Designing a minibinder for a Chryseobacterium alpha-amylase domain-containing protein

Target sequence: MRWYSETTQVDGFRLDALKHFSSDFLKEWITYIKTEVDPGCYILGEFWKDDAEKIGIFSDKMDELISCFDAPLHYNFFRASEEGSDYDLRRILTGSLLEKRPLYSVSFVENHDTQQLQALESTVKDWFKPLAYAIILLSEEAYPCVFYPDLFGAEYTDIKDGEEINIVMPKVEILPALLKARHQFAYGEQIRYFDHPNCIAWVRKGDEDHSVCVTIISNSEEGSKEIEIGKEYAYAVFKDFLGYRNDEVTADGNGKAVFRVNARSVSVWVRSDA

Starting binder, 78 residues: GRFSSLLFEVRDADGNPVLVEIPAQVPVDAEHIRELIEIVAGVIGESGDGDDDDEQIRQILDALEENPDEFIALLLRR

Here is the predicted structure of the unmutated complex.
């Protein structure tokens, strides 16, 4: 293990390949770090299972001293991207660590291992990445990890069967806007509308300093959803922060509105005066 | 050999965290790291606290240069 906190302002460690070490050894090591080196040290584990119950058993053995990368959630995104409109979006969180142990989930869409020729090769299709990033960035429970190549793109050379190949990682064009939406609007109580297999939505109610937002996704045709935003929003006007839709939506006198989303897309509806 | 990465945390002014993973073999420059920090922190342009951001950028770039094939974790605070 590399000692890095003495030379930088490091507040935590990433434990790679945890499945190769005994739980007793890891617990002893983590206890040593927290008692003898840095009591405030945050420990993040990589435990690659597609089964949140197995990750939960590991987390219980560690007395919940660590957070884990949410591989089951990643695989849900991967399957959703492969299956298209045949995937039941109501189940997008089912079996994930985010569903079962949200405080210990580090959510992600891609990482270095999910890429071509890597250990877990399971790259999420490009059309779904904006939807997946909206889930991990705008959900109440998420502690998200963003993959640098999804933000800026990347290109590098690797070896396949003895031959050099060029690997190109396209960027997700809307990801900066989703990060801005997280900063501006991802606050307050969450209410989910996971009630249709091809179109789901969730509301973040905001707080004293932040306005409400409504995120809606579709894995099929153009979708719509009636949302009860709240009577305090009667006649409020909403626009799509992402710019994918140009229509304005006005809530009725009871604070209800119908929000729409383009086919195979995402929209983030916010107050037009926000 | 095994592919590794740099992992670090950025927080906005309200303390909301985002982790960022950079694969070790991916080329990175200081302008991309600065832009990433500005996007996550909600700052646009060059108006932020340049001294603290420059130090964070340097620490990230130094870690990437030192550890192309080794596990590293770098959790930065503002």
């Amino acid at each position: 293990m590399r000692w890095y906190s003495e030379t930088t302002q490091v507040d935590g460690f990433r434990l790679d390949a945890l499945k190769h070490f005994s739980s007793d050894f890891l617990k002893e090591w983590i206890t040593y770090i927290k008692t003898e080196v840095d009591p405030g040290c945050y420990i993040l584990g990589e435990f690659w299972k597609d089964d949140a119950e197995k990750i939960g058993i590991f987390s219980d053995k560690m007395d919940e001293l660590i957070s884990c990368f949410d591989a089951p959630l990643h695989y849900n995104f991967f399957r959703a991207s492969e299956e298209g409109s045949d995937y039941d979006l109501r189940r997008i969180l089912t079996g994930s660590l985010l569903e079962k142990r949200p405080l210990y989930s580090v959510s992600f869409v891609e990482n270095h291992d999910t890429q071509q020729l890597q250990a877990l090769e399971s790259t999420v299709k490009d059309w779904f990445k904006p939807l997946a990033y909206a889930i991990i960035l705008l959900s109440e429970e998420a502690y998200p990890c963003v993959f640098y190549p999804d933000l800026f793109g990347a290109e590098y050379t690797d070896i396949k069967d003895g031959e050099e190949i060029n690997i190109v990682m396209p960027k997700v064009e809307i990801l900066p806007a989703l990060l801005k939406a997280r900063h501006q609007f991802a606050y307050g109580e969450q209410i989910r509308y996971f009630d249709h297999p091809n179109c789901i939505a969730w509301v973040r109610k905001g707080d004293e300093d932040h306005s409400v937002c409504v995120t809606i996704i579709s894995n099929s045709e153009e979708g719509s959803k009636e949302i009860e935003i709240g009577k305090e929003y009667a006649y409020a006007v909403f626009k799509d922060f992402l710019g994918y839709r140009n229509d304005e939506v006005t809530a009725d006198g009871n604070g209800k509105a119908v929000f729409r989303v383009n086919a195979r897309s995402v929209s983030v509806w916010v107050r037009s005066d926000a | 050999g095994r592919f590794s990465s740099l992992l670090f945390e950025v927080r906005d002014a309200d303390g909301n965290p985002v982790l960022v993973e950079i694969p070790a073999q991916v080329p990175v420059d200081a302008e991309h790291i600065r832009e990433l920090i500005e996007i996550v922190a909600g700052v646009i342009g060059e108006s932020g606290d340049g001294d603290d951001d420059d130090e964070q950028i340097r620490q990230i770039l130094d870690a990437l240069e030192e550890n192309p094939d080794e596990f590293i974790a770098l959790l930065l605070r503002r």

At the site, the binder's second strand pairs with the target strand running through P144 and V146. Its first helix lies against target Y148, F152 and L179, while its first and third strands approach target R14. Nothing here was measured: all structures and effects on binding are computed predictions.

Each step makes swaps in the best design so far, and they carry forward only where stated. Target residues are labelled as such; all others are the binder's.

Step 1. Q: Strand residue L7 rests on target F69, and strand residue F71 on target R14 and D16. Does L7Y/F71D reduce predicted binding? A: No, it increases it, and both swaps carry forward. Y7 extends its contacts to target R14 and C145. D71 forms a salt bridge with target R14, though it sits near the like-charged target E46. The broader ring, the charge pairing or both may help.

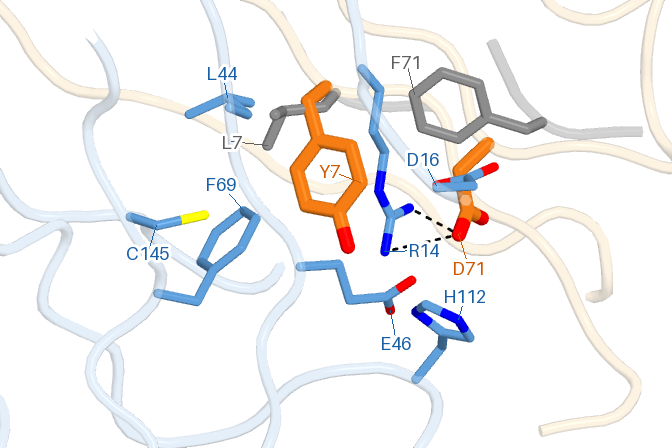
L7Y and F71D near target R14, E46, F69 and C145, with old side chains gray, new ones orange and target residues blue. Each close-up shows one of several predicted models, with close polar atoms joined by dashes; the description keeps to bonds found in a majority of the models.

Step 2. Q: P17, in the second strand, touches target Y143 and hydrogen-bonds through its backbone to target R182; D71 pairs with target R14. I need a binder at least as good as the best design so far. Does P17Y/D71E clear that bar? A: No, it is predicted to fall short. Y17 keeps proline's contacts, but the longer E71 loses the salt bridge and lies near target D16. Repulsion or the loss of proline's rigidity could be responsible.

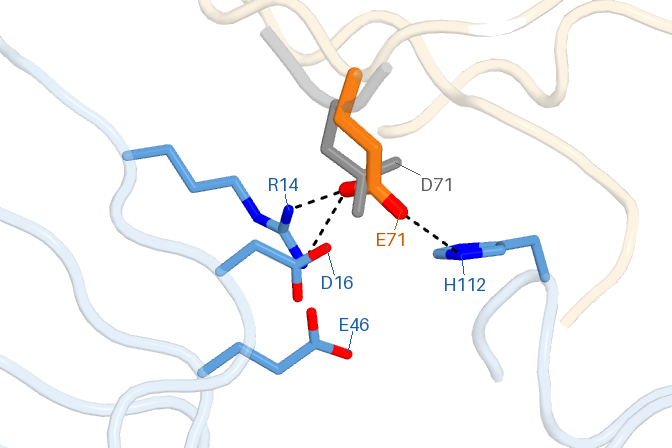
D71E with target R14, D16 and E46.

Step 3. Q: I39, in the first helix, touches target P176 and L179; loop residue L75 touches target D11 and Y42. Consider I39V/L75M. Does it raise, lower or preserve predicted binding? A: It preserves it. V39 reaches only target P176, while M75 gives up target Y42 and gains backbone pairing with target D11. These modest hydrophobic exchanges seem tolerated.

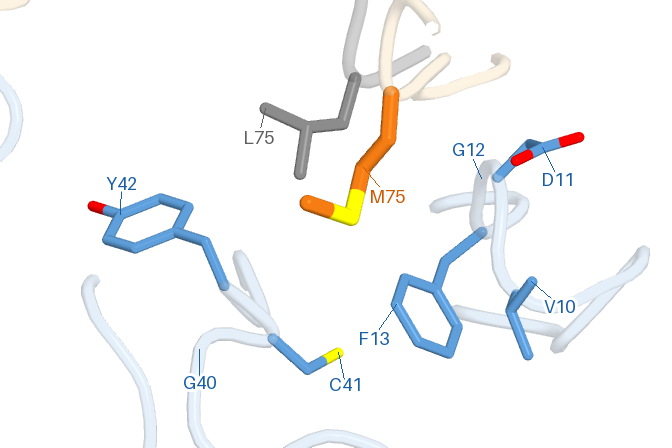
L75M with target D11, G12 and Y42.

Step 4. Q: In the second strand, P17 meets target Y143 and R182, and I22 rests on target Y148. Does P17E/I22K render the binder less effective? A: Yes, less effective in the prediction. Both new residues keep those partners, so their contacts do not explain the drop. Elsewhere, D14 loses its hydrogen bond to target Y187, and L36 its contact with target L151.

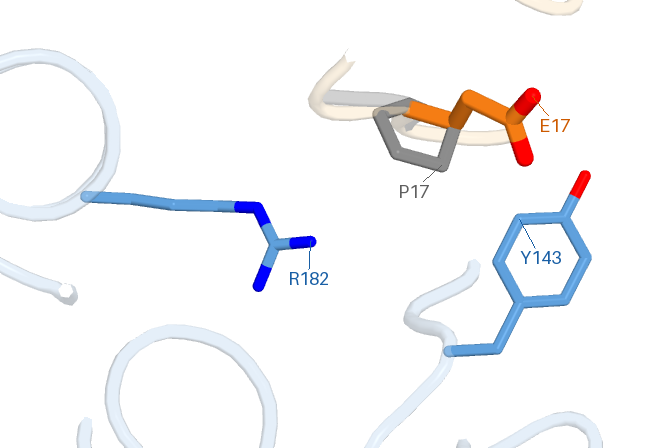
P17E with target Y143 and R182.

Step 5. Q: Loop residue D14 hydrogen-bonds to target Y187. L19, in the paired strand, touches target F69 and C145. Could you help me understand how D14N/L19V affects recognition of the target? A: Predicted recognition looks essentially the same. N14 keeps the hydrogen bond, suggesting that charge is unnecessary there. V19 retains the backbone pairing and nestles against target Y143 and C145.

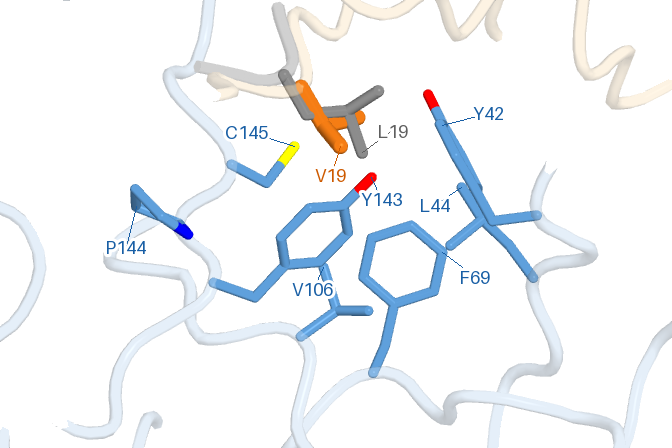
L19V with target F69, Y143 and C145.

Step 6. Q: Loop residue R2 grazes target Q118. Helix residue E35 touches target F152, I39 target P176 and L179, and L75 target D11 and Y42. Does R2Q/E35A/I39Y/L75H reduce predicted binding? A: No, binding holds. Q2 and A35 keep the same partners, Y39 adds target L151 and F152, and H75 retains only target D11. There seems to be room for a ring at 39, although gains and losses may cancel.

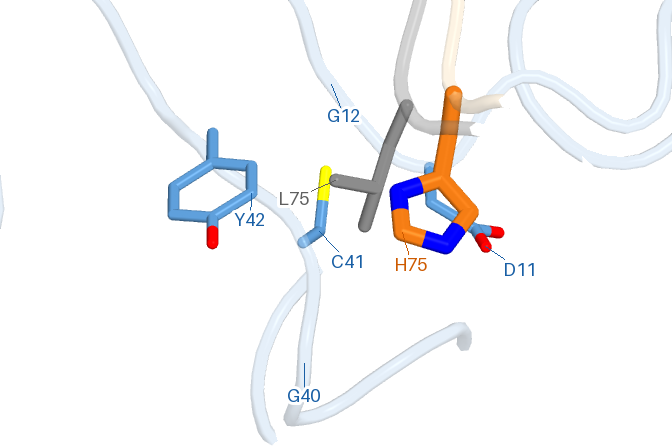
L75H with target D11 and Y42.

Step 7. Q: I39 lies on target P176 and L179, and L75 on target D11 and Y42. Does I39K/L75V at least match the best design so far? A: No, predicted binding falls short, and the binder shifts position. K39 leaves its hydrophobic partners for target F152, while V75 settles against target G12 and F13. Charge may suit the patch at 39 poorly, or the shorter, branched valine may unsettle the loop.

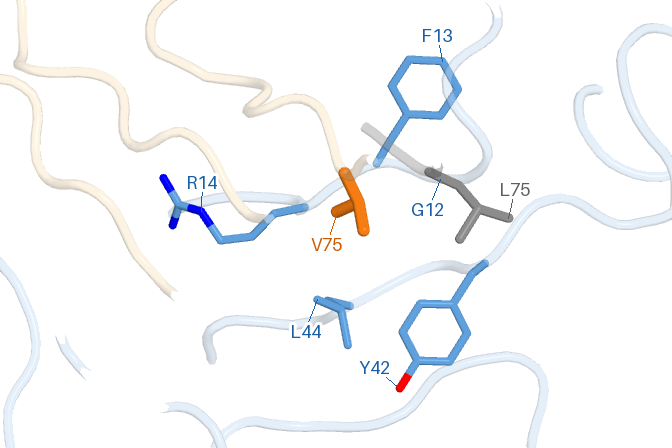
L75V with target G12, F13 and Y42, the old binder laid onto the new pose.

Step 8. Q: E21, in the paired strand, touches target N111 and F147 and hydrogen-bonds to target H112; I22 rests on target Y148. Consider E21M/I22V. Does it raise, lower or preserve predicted binding? A: It lowers it. Backbone pairing survives and V22 still meets target Y148, but M21 merely leans on target H112 and F147. F3 and S5 also lose their hydrogen bonds to target H112, so a weakened polar network is a likely cause.

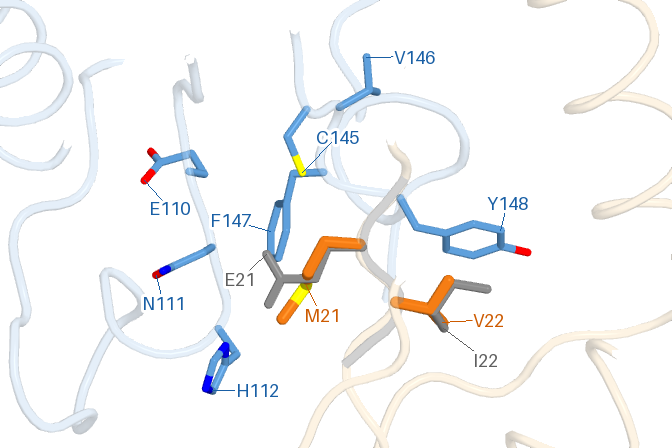
E21M and I22V with target N111, H112, F147 and Y148.

Step 9. Q: E21 hydrogen-bonds to target H112. Three other residues only brush the target: strand residue V20 at target C145 and V146, helix residue V40 at target L179, and strand residue L74 at target D11 and Y42. Does V20F/E21S/V40I/L74V make the binder less effective? A: Yes, it is predicted to be less effective, and its pose moves. F20 presses on target V146 and L179, while I40 and V74 contribute little contact. S21 keeps only backbone pairing, apparently too short to reach target H112. Added bulk at 20 may also matter.

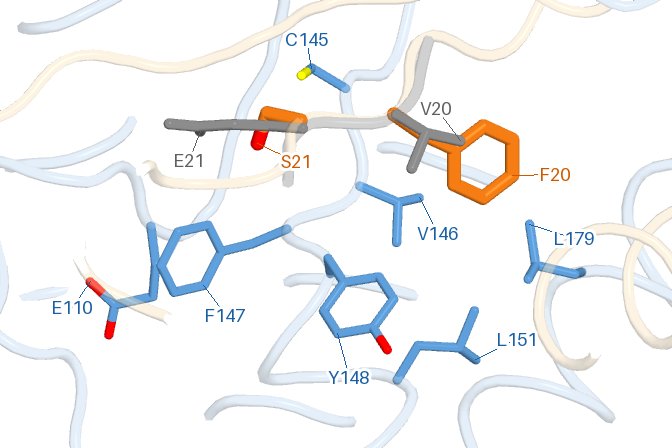
V20F and E21S with target V146, F147, Y148 and L179.

Step 10. Q: L19 touches target F69 and C145, and E35 touches target F152. How does L19R/E35L affect recognition? A: Predicted recognition suffers. L35 keeps its partner. R19 hydrogen-bonds to target Y42 and meets target Y143 and C145, while E9 loses its hydrogen bond to target Y143. A long, charged side chain probably fits this largely hydrophobic pocket poorly.

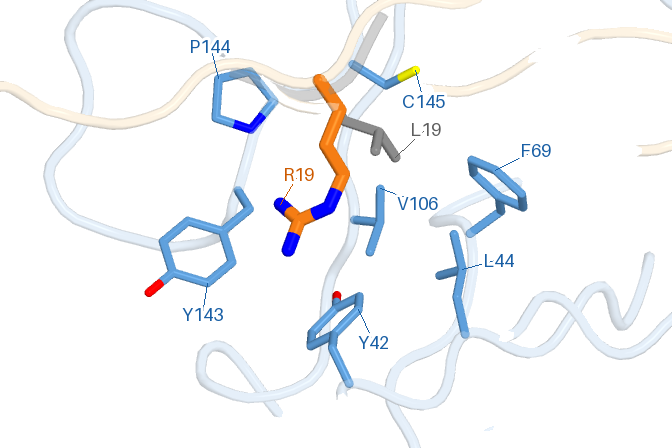
L19R with target Y42, F69, Y143 and C145.

Step 11. Q: V20 skims target C145 and V146, while L75 rests on target D11 and Y42. Does V20P/L75V reduce predicted binding? A: Yes, severely, and no reliable pose emerges from which to read contacts. Proline lacks a backbone NH and tends to disrupt strands, so it may distort the segment that pairs with the target. V75, also present in step 7, may share the blame.

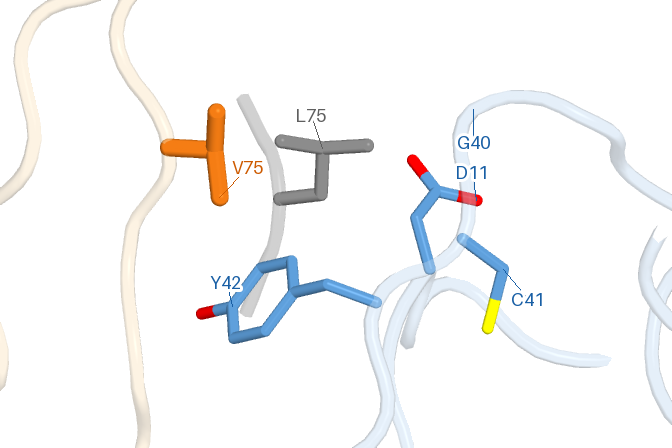
L75V with target D11 and Y42, the variant laid onto the earlier design's pose.

Step 12. Q: V20 lightly touches target C145 and V146, and E35 lies on target F152. Is V20Y/E35T at least as good as the best design so far? A: No, it is predicted to fall short. Y20 meets target V146 and T35 keeps its partner, but V28 loses target Y148 and I39 loses target P176. As with phenylalanine, a ring at 20 may crowd neighbouring parts of the binder.

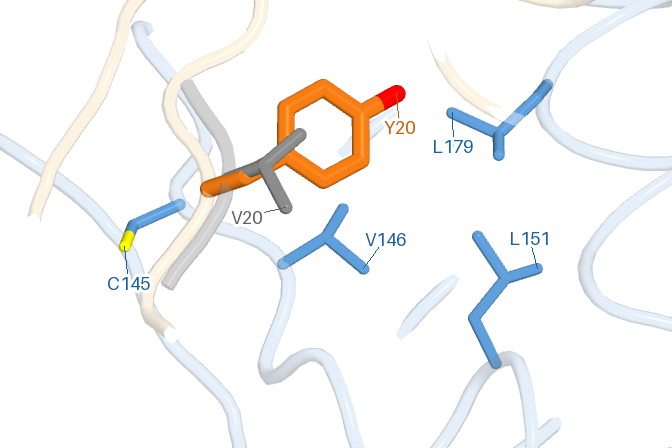
V20Y with target V146, L151 and L179.

Step 13. Q: D14 hydrogen-bonds to target Y187, and L75 touches target D11 and Y42. Consider D14E/L75M. Does predicted binding rise, fall or hold? A: It holds. E14 leans on target Y187 and hydrogen-bonds to target H210 instead, while M75 keeps both of leucine's partners. Both loops seem to accept similar chemistry.

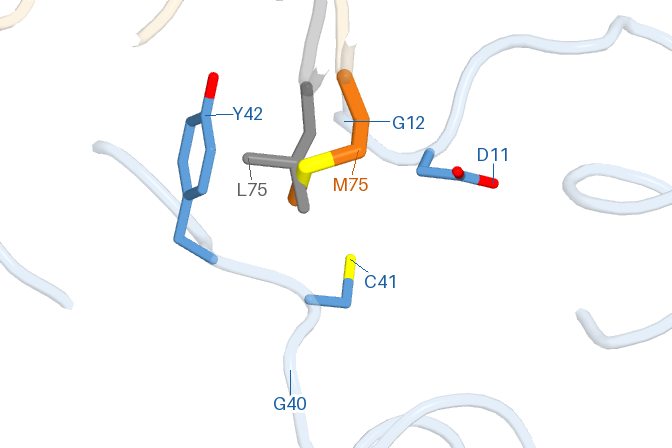
L75M with target D11, C41 and Y42.

Step 14. Q: V18, in the paired strand, touches target V146 and L179; loop residue I44 has no lasting target contact. Does V18I/I44V render the binder less effective? A: No, it is predicted to be equally effective. I18 keeps target V146 and trades target L179 for target P144 and R182, apparently an even exchange. V44 stays clear of the target.

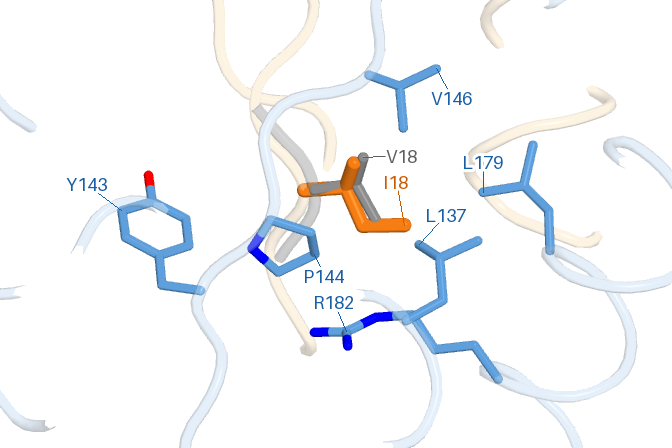
V18I with target P144, V146, L179 and R182.

Step 15. Q: L19 touches target F69 and C145. Loop residues I44 and D49 and strand residue I72 make no persistent target contact. What does L19I/I44D/D49E/I72T do to recognition? A: Predicted recognition improves, and all four swaps carry forward. I19 fits among target L44, V106, Y143 and C145. T72 grazes the target strand around R14, while D44 and E49 remain off the interface. Y7 gains target L15, although D71 loses its salt bridge. Better pocket filling is plausible, but no single swap can take the credit.

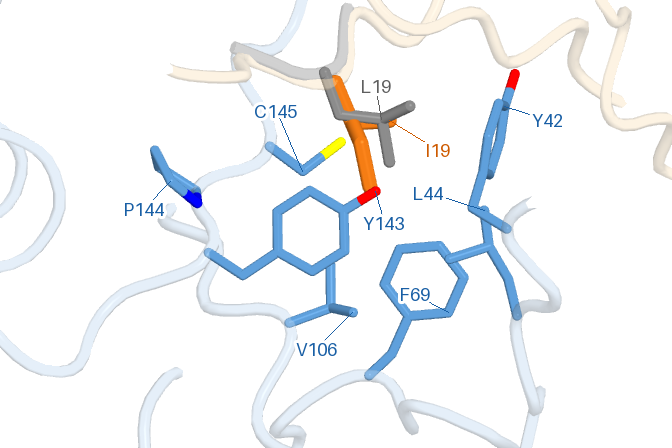
L19I with target L44, V106, Y143 and C145.

Step 16. Q: Helix residue L36 touches target L151 and F152. A73, in the third strand, pairs its backbone with target F13 and touches target L15. Does L36A/A73R reduce predicted binding? A: Yes, it reduces it. A36 exchanges target L151 for target Y148, and R73 holds no stable contact. Y7 also loses target L15, and E9 loses target Y42. Arginine may be too large for this close strand pairing, though trimming L36 could contribute.

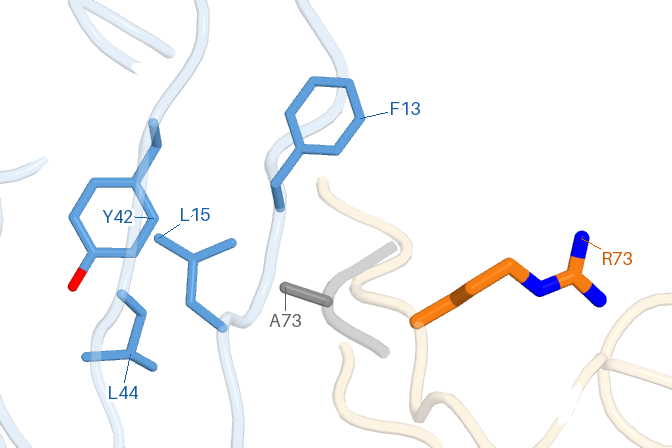
A73R with target F13, L15 and Y42.

Step 17. Q: Q56, in the second helix, has no regular target contact; A73 meets target F13 and L15. Does Q56I/A73R at least match the best design so far? A: No, predicted binding falls short. I56 reaches target R2, but R73 only skims target G12 and F13. The backbone pairing goes, and Y7 and E9 suffer the same losses as before, which points toward the shared arginine.

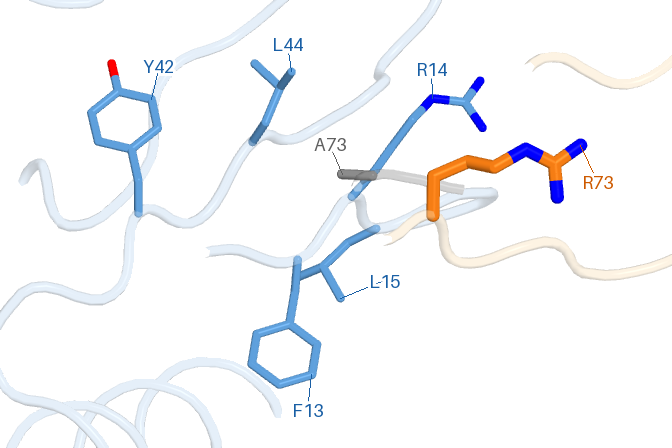
A73R with target F13, R14 and L15.

The best design overall comes from step 15. It carries L7Y/L19I/I44D/D49E/F71D/I72T, has a confidently modelled interface and is predicted to bind better than the start.

Final binder: GRFSSLYFEVRDADGNPVIVEIPAQVPVDAEHIRELIEIVAGVDGESGEGDDDDEQIRQILDALEENPDEDTALLLRR

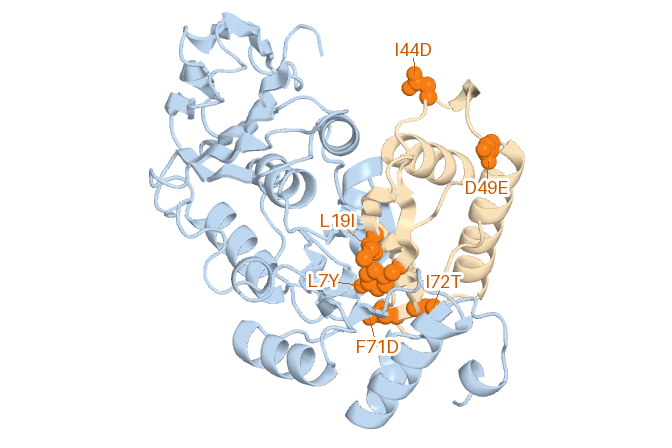
The whole final complex, target pale blue and binder pale orange, with side chains changed from the start as orange spheres.

The predictions favor a binder that pairs strands with the target in two places, though every preference is inferred from combined swaps. Positions 19 and 21 pair with target P144, V146 and Y148. This strand suits a branched hydrophobic residue at 19, best seen with isoleucine, and glutamate at 21 to hydrogen-bond with target H112. Valine or isoleucine serves at 18, and the best design retains P17, V20 and I22. The other pairing joins D71, a small A73 and L75 to target L15, F13 and D11, with Y7 covering target L15, F69 and C145.

Around these strands, the predictions favor uncharged, hydrophobic side chains at 36 and 39, facing target L151, F152, P176 and L179. Position 14 accepts aspartate, asparagine or glutamate, and 75 accepts leucine, methionine or histidine. They argue against proline or rings at 20, giving up E21, and arginine at 19 or 73, and more tentatively against lysine at 39, glutamate at 71 and valine at 75.